# A nanobody against a tail assembly chaperone: design review

Target, a tail assembly chaperone (possibly a single domain of it): MDILVGIKGNTFKMVFNLKVFRTLGKVWNLPSLPEVMERVSLIENIESGSFEVYEVLYDLIFQAIDCCPGNQIKISKEEIENLEISELMELAQGMTEGITASFPDSKTEEDTEKKITAPEN

Starting nanobody, 119 residues: QLQLVESGGGLVQAGGSLRLSCTASGRPVKMGWFRQGPGKEREFVALIVWIDGRTYYADSVKGRFTISRDNAKNTLYLQMNSLKSEDTAVYYCAASNVLTENPGNFFYWGKGTRVTVSS

Here is the predicted structure of the unmutated complex.
Amino acid sequence: MDILVGIKGNTFKMVFNLKVFRTLGKVWNLPSLPEVMERVSLIENIESGSFEVYEVLYDLIFQAIDCCPGNQIKISKEEIENLEISELMELAQGMTEGITASFPDSKTEEDTEKKITAPEN
Amino acid sequence: QLQLVESGGGLVQAGGSLRLSCTASGRPVKMGWFRQGPGKEREFVALIVWIDGRTYYADSVKGRFTISRDNAKNTLYLQMNSLKSEDTAVYYCAASNVLTENPGNFFYWGKGTRVTVSS
Repeated sequence: MDILVGIKGNTFKMVFNLKVFRTLGKVWNLPSLPEVMERVSLIENIESGSFEVYEVLYDLIFQAIDCCPGNQIKISKEEIENLEISELMELAQGMTEGITASFPDSKTEEDTEKKITAPEN
Repeated sequence: QLQLVESGGGLVQAGGSLRLSCTASGRPVKMGWFRQGPGKEREFVALIVWIDGRTYYADSVKGRFTISRDNAKNTLYLQMNSLKSEDTAVYYCAASNVLTENPGNFFYWGKGTRVTVSS
């Protein structure tokens, strides 16, 4: 499942396929998809302020873009690391949705029934 | 960091027209308009996908409202024609840097501009 993201004035596609997760396994020295996915799930805790969550986000953003064949513009890890916290929070939310849509067993989560599209005033 | 500034609200007679503007501080992937009438929940009005210009409208405004953009100024417009008293609301500009299967989800919001339609 592809999503579109805007970073520093450029538009990128993201993918969430086995190539992304295998590459993350190599980066994180994790030998299995379940272990990679457990670490990826940390992005759901972005509001905790954990630096480890930020590091997972940086790696996931980079690989989701870099592994996608349709992107014409390259992005560096440095550019991703300079994103503001609000940008990371938005990306975390969108990537969680894209990952959920990419795996059938993730469709059983009860959180998919709660759609809050706009904050209260 | 993405900031949205609405303008163009005001008082207008029923049947009249009004144009709202929203200037973004960056280049979002999509922008849209929502409104909240007295005692009502915030509701979707229209959105535009910035990269390709696709537009979507709520049924209540189709044929009367037109959403448009000026890429050079990072400015979103809402042309509102044939206004009705039911269109009285605070109109909010919204934007997002992420487009998913749920195109109605927006992350950044303006403070709103009031539109009052008198009979």

The site combined a target strand, Ile3 to Gly6, with a helical surface running from Ser86 to Glu97. Binder residues 97 to 99 paired with the strand through backbone hydrogen bonds, while binder Ser96, Val98, Thr100 and Phe107 met the helix. Residues are numbered sequentially along each chain, not by an antibody scheme.

Every structure and outcome here was computed, and none was measured in a lab.

## The loop between strand and helix

The first replacement was N97Y. Binder Asn97 had used its backbone to hydrogen-bond with target Gly6 and Glu90. The mutant looked like an improvement in predicted binding and became the current lead. Tyr97 kept both bonds and packed against target Gly6 and Glu87. Elsewhere, binder Arg27 reached target Gly9, and binder Tyr108 formed a hydrogen bond to target Ser86. The ring probably helped by covering surface that asparagine had left open.

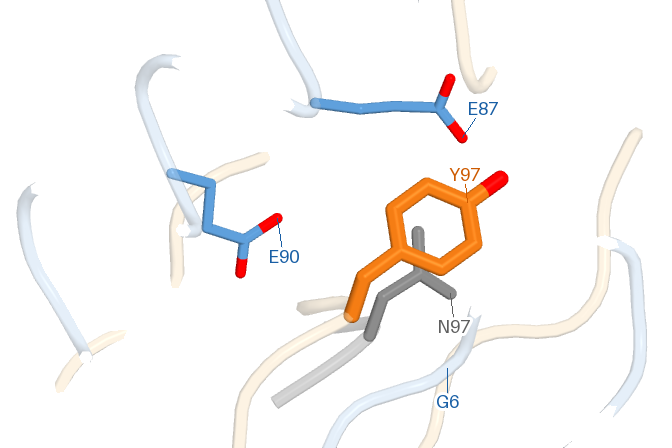
The N97Y replacement, with the old side chain in gray, the new one in orange, and target Gly6, Glu87 and Glu90 in blue. Dashes in these pictures mark polar contacts in a single prediction; the description keeps to bonds found in a majority of the models.

S96R replaced a binder serine that hydrogen-bonded to target Glu90. Its predicted effect on binding was strongly unfavorable. The mutant could not be placed reliably on the target, so there were no new contacts to interpret. Arginine might seem suited to an acidic helix, but there may have been too little room for it.

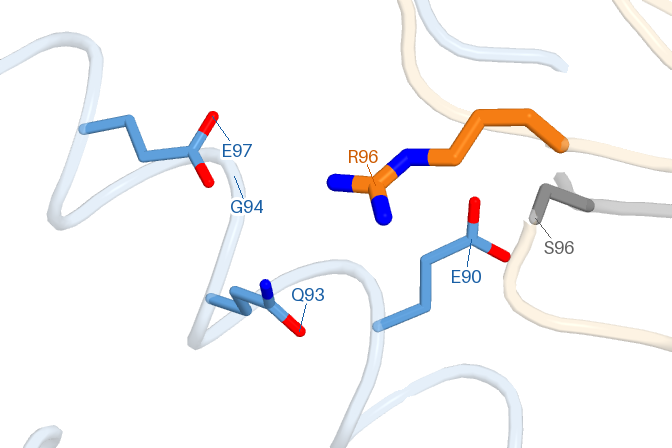
The S96R replacement beside target Glu90, Gln93, Gly94 and Glu97.

T100K changed binder Thr100, which in the starting design lay against target Ile3, Gly94 and Glu97 and hydrogen-bonded to that glutamate. This mutant was predicted to be a far weaker binder than the current lead. Again, no dependable arrangement of the complex emerged. One possibility was that this partly nonpolar spot tolerated a charge poorly, even with a glutamate nearby.

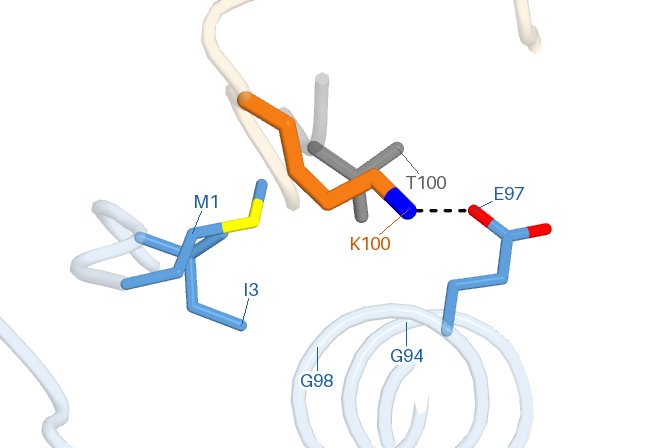
The T100K replacement with target Met1, Ile3, Gly94, Glu97 and Gly98.

Y97S removed the binder ring that rested on target Gly6 and Glu87. The mutant's affinity was estimated to be much lower than that of the current lead. Ser97 preserved the backbone bonds but not the packing. Binder Val29 also left target Val5, and binder Tyr108 moved from target Ser86 to Glu90. Together with the asparagine comparison, this suggested that a large side chain at 97 added support beyond backbone pairing.

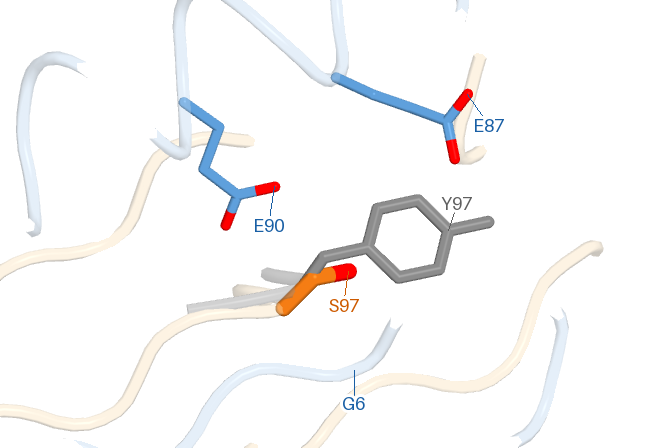
The Y97S replacement near target Gly6, Glu87 and Glu90.

## The flanks of the site

V29L lengthened binder Val29, whose only target contact was Val5. With this replacement, the modelled complex seemed more tightly bound, and the mutant became the current lead. Leu29 spanned target Leu4, Val5 and Gly6. The nanobody shifted, separating binder Arg27, Ile51 and Tyr97 from target Gly9, Thr11 and Glu87, respectively. Broader nonpolar coverage of the strand apparently outweighed those losses.

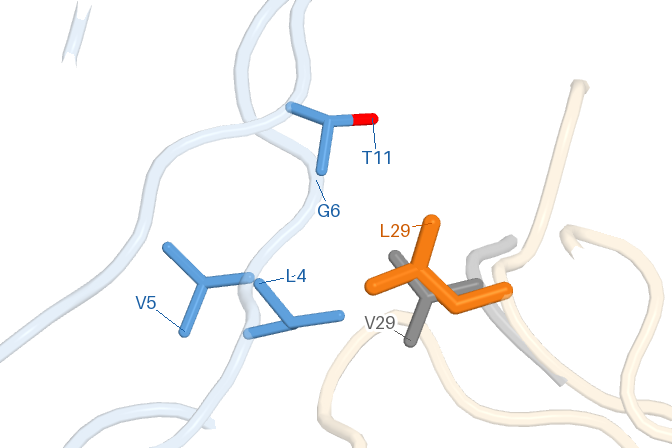
The V29L replacement alongside target Leu4, Val5, Gly6 and Thr11.

Y108A cut back binder Tyr108, which hydrogen-bonded to target Ser86. Frankly, the prediction looked like a large step backward. It gave no trustworthy binding position, which left the cause uncertain. The tyrosine may have steadied the nanobody at this end of the helix, although losing ring and hydroxyl together could not show which mattered.

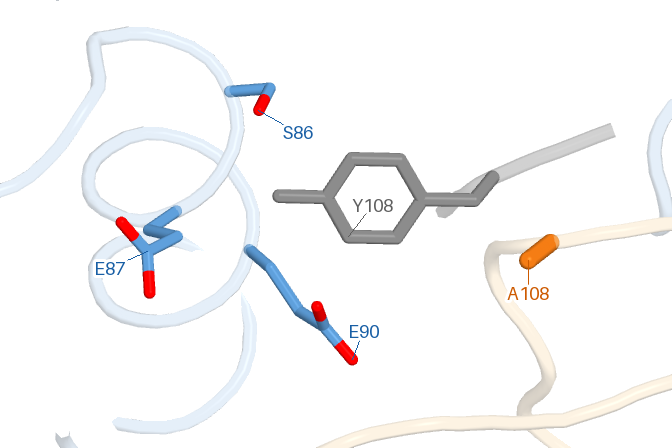
The Y108A replacement with target Ser86, Glu87 and Glu90.

## The central pocket and its rim

V98M replaced binder Val98, which sat among target Val5, Glu90 and Leu91 and made a backbone hydrogen bond to Glu90. The computed verdict on binding was favorable, and Met98 joined Tyr97 and Leu29 in the current lead. Methionine retained those contacts and extended to target Gly94. As the nanobody shifted, binder Tyr108 added packing on target Ser86 and a hydrogen bond to its backbone. Binder Ser96 lost its bond to target Glu90, while binder Phe44 and Tyr97 stopped packing against target Ile116 and Gly6, respectively. A longer, flexible side chain probably fitted better between strand and helix.

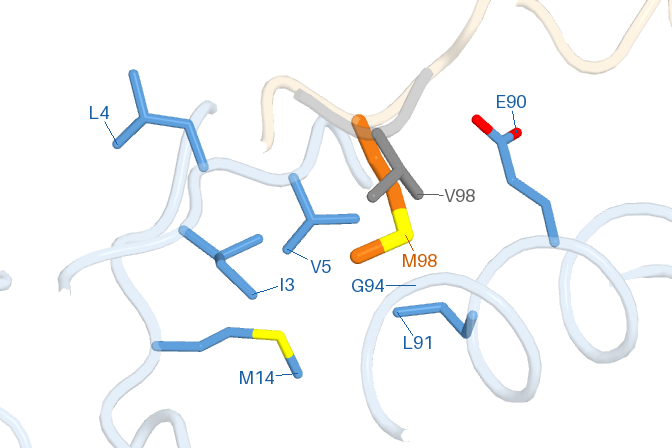
The V98M replacement among target residues including Val5, Met14, Glu90, Leu91 and Gly94.

Y97R exchanged binder Tyr97, which by now touched target Glu87 again and still held its backbone bonds. The mutant was expected to bind more weakly than the current lead. Arg97 kept these contacts and added a salt bridge to target Glu87, but binder Tyr108 traded a hydrogen bond to target Ser86 for contact with Glu90. Serine at 97 had produced a similar switch, so the aromatic ring may have helped position Tyr108 in a way that a charge pair could not.

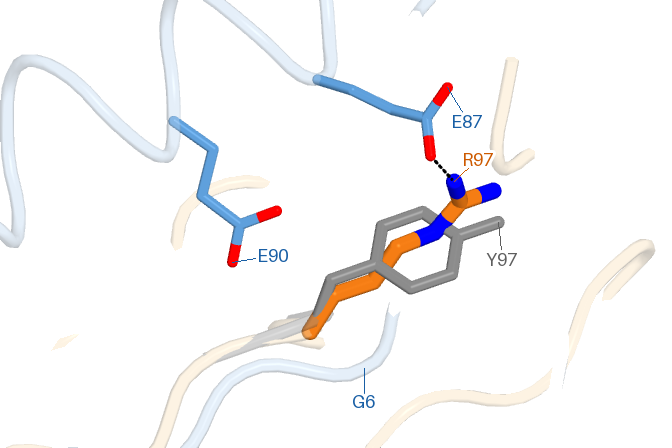
The Y97R replacement beside target Gly6, Glu87 and Glu90.

M98Q put a polar amide in place of binder Met98, which contacted target Val5, Glu90, Leu91 and Gly94. Estimated affinity fell below that of the current lead. The nanobody moved, and Gln98 reached neither target Leu91 nor Gly94, though it hydrogen-bonded to the backbone of Glu90. Since glutamine is about as long as methionine, the pocket seemed to prefer nonpolar character as well as reach.

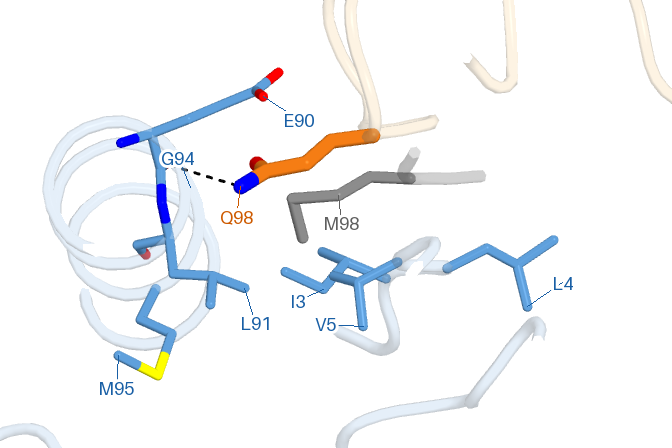
The M98Q replacement with target residues including Val5, Glu90, Leu91, Gly94 and Met95.

M98L swapped the same binder methionine, lodged between target Val5 and the helix, for a branched hydrophobic residue. With leucine, the predicted complex seemed more loosely bound. Leu98 held target Val5, Glu90 and Leu91 but, like valine, fell short of Gly94. Binder Tyr108 also lost its bond to the backbone of target Ser86. Hydrophobicity alone apparently could not substitute for methionine's length and shape.

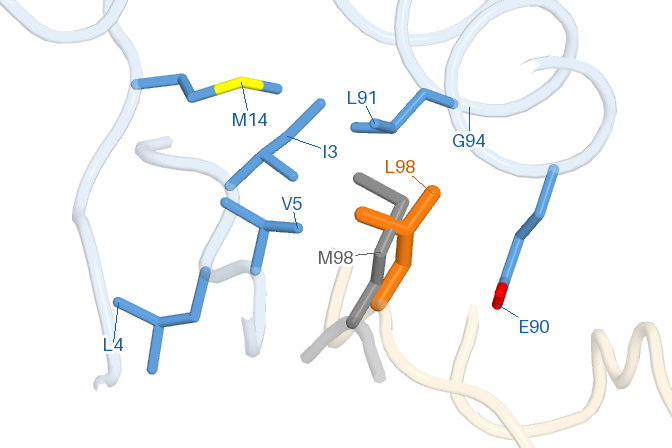
The M98L replacement among target residues including Val5, Met14, Glu90, Leu91 and Gly94.

F107L altered binder Phe107, which lay across target Met89 and Glu90. In the prediction, this mutant looked like a major setback. Leu107 touched only target Glu90, which suggested that the broad ring was needed to cover Met89 as well.

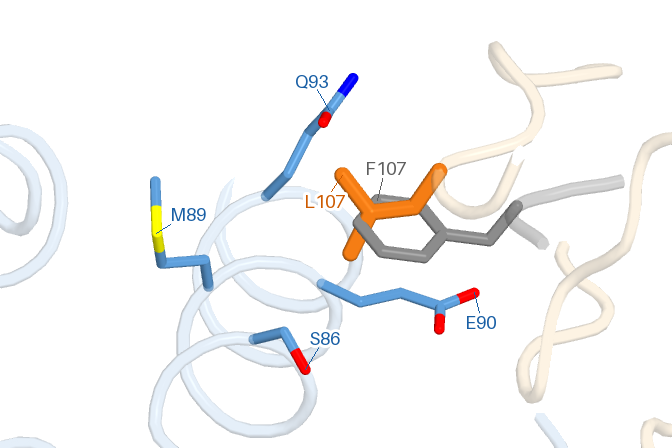
The F107L replacement next to target Ser86, Met89, Glu90 and Gln93.

M98F introduced a ring where binder Met98 met target Val5, Glu90, Leu91 and Gly94. The call on predicted binding was strongly unfavorable. Phe98 touched all of those residues plus target Ile3, Met14 and Met95, yet binder Tyr108 lost every contact with target Ser86. The rigid ring may have filled the pocket at the expense of the neighboring fit. The bond from binder Ser96 to target Glu90 returned here, as it had with M98Q, M98L and F107L, without rescuing any of them.

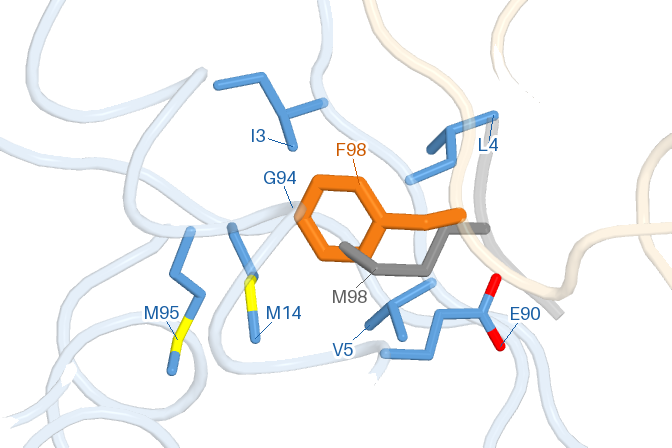
The M98F replacement surrounded by target Ile3, Leu4, Val5, Met14, Glu90, Gly94 and Met95.

## The target's N-terminus and the adjoining binder loop

L99H replaced binder Leu99, which both packed against target Leu4 and paired with its backbone. The mutant was modelled as a weaker binder than the current lead. His99 kept both interactions, and binder Ile51 and Ser96 regained contact with target Thr11 and Glu90, respectively. The contacts therefore did not explain the decline, though polar histidine may have been a poorer partner for a leucine.

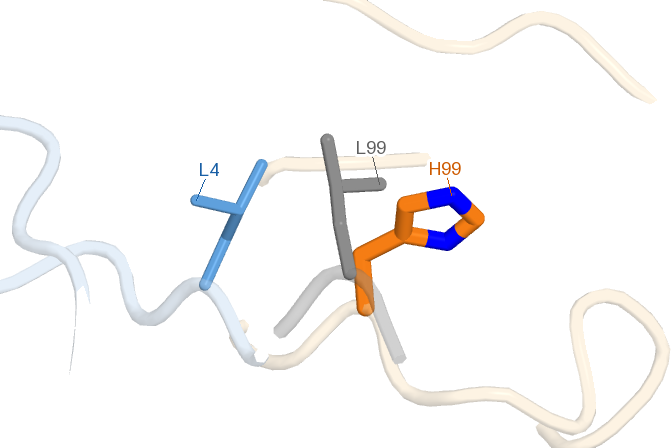
The L99H replacement beside target Leu4.

E101S shortened and neutralized binder Glu101, which only grazed target Met1. Its affinity was estimated to be close to that of the current lead, and the replacement was not kept. Ser101 made the same marginal contact, suggesting that neither charge nor length counted for much here.

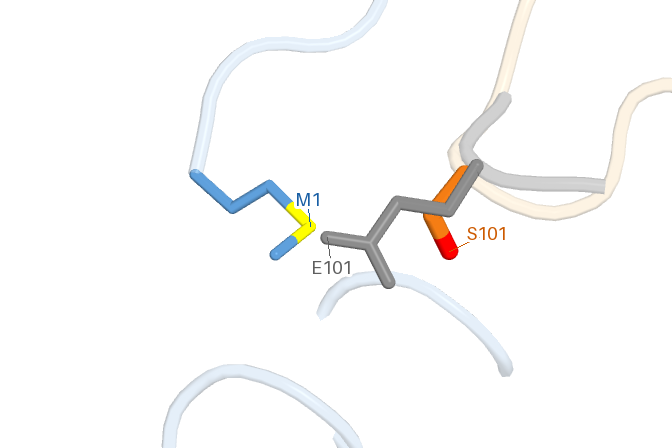
The E101S replacement near target Met1.

T100M changed binder Thr100, by then only in faint contact with target Ile3 and Glu97. With methionine, the computed complex seemed just as tightly bound, so threonine stayed. Met100 settled against target Ile3, Gly94 and Glu97, and binder Leu29 reached target Thr11. The added packing brought no evident benefit, but tolerance of a long neutral chain suggested that lysine's problem had been its charge.

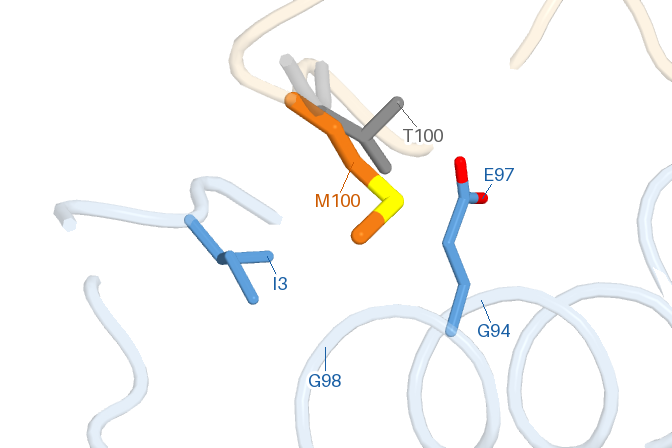
The T100M replacement with target Ile3, Gly94, Glu97 and Gly98.

P103L replaced binder Pro103, which had no consistent contact with the target. This mutant looked like an improvement in predicted binding and became the current lead. Leu103 made no lasting contact either, although binder Thr100 now packed against target Glu97. Direct contacts at 103 could not explain the gain; removing proline's backbone constraint may have let the loop settle differently.

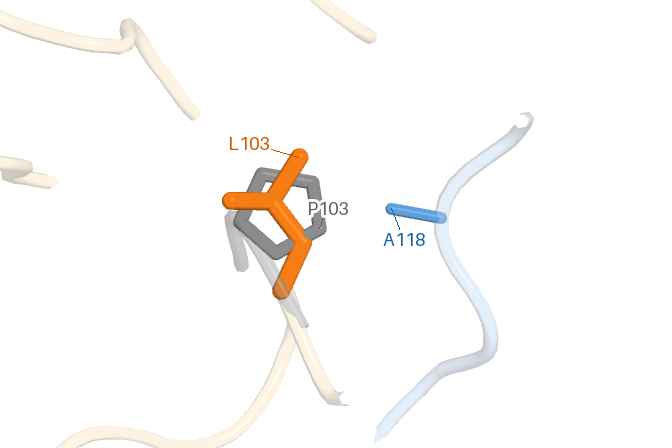
The P103L replacement shown with target Ala118.

## The interface as a whole

The best design carried V29L, N97Y, V98M and P103L. It was predicted to bind far better than the starting nanobody, and its interface was modelled with confidence.

Final sequence: QLQLVESGGGLVQAGGSLRLSCTASGRPLKMGWFRQGPGKEREFVALIVWIDGRTYYADSVKGRFTISRDNAKNTLYLQMNSLKSEDTAVYYCAASYMLTENLGNFFYWGKGTRVTVSS

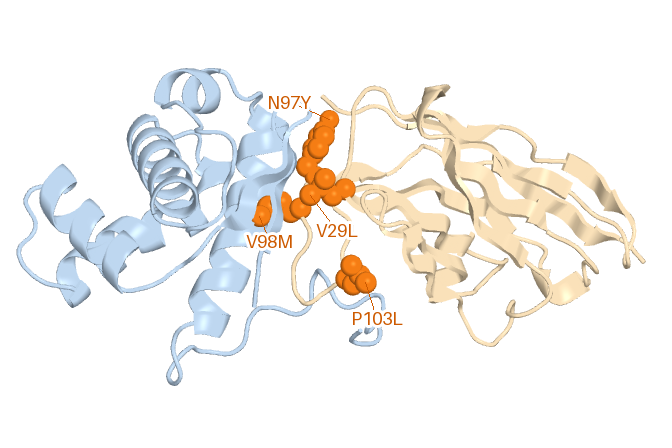
The whole final complex, with the target in pale blue, the binder in pale orange, and side chains that differ from the start as orange spheres.

The predictions favored a binder that paired its backbone at 97 and 99 with target Gly6 and Leu4, and covered that strand with leucines at 29 and 99. Tyrosine did best of the residues tried at binder position 97, and flexible, nonpolar methionine did best at 98. Along the helix, the favored arrangement had binder Phe107 over target Met89 and Glu90, with binder Tyr108 bonded to target Ser86. In the rest of the binder loop, the predictions supported a small residue at 96, an uncharged one at 100 and leucine over proline at 103, while 101 accepted serine as readily as glutamate.

They argued against adding positive charge at binder positions 96, 97 or 100 merely because the target helix was acidic. They also disfavored polar replacements at 98 or 99, branched or aromatic side chains at 98, and removing the rings at 97, 107 or 108.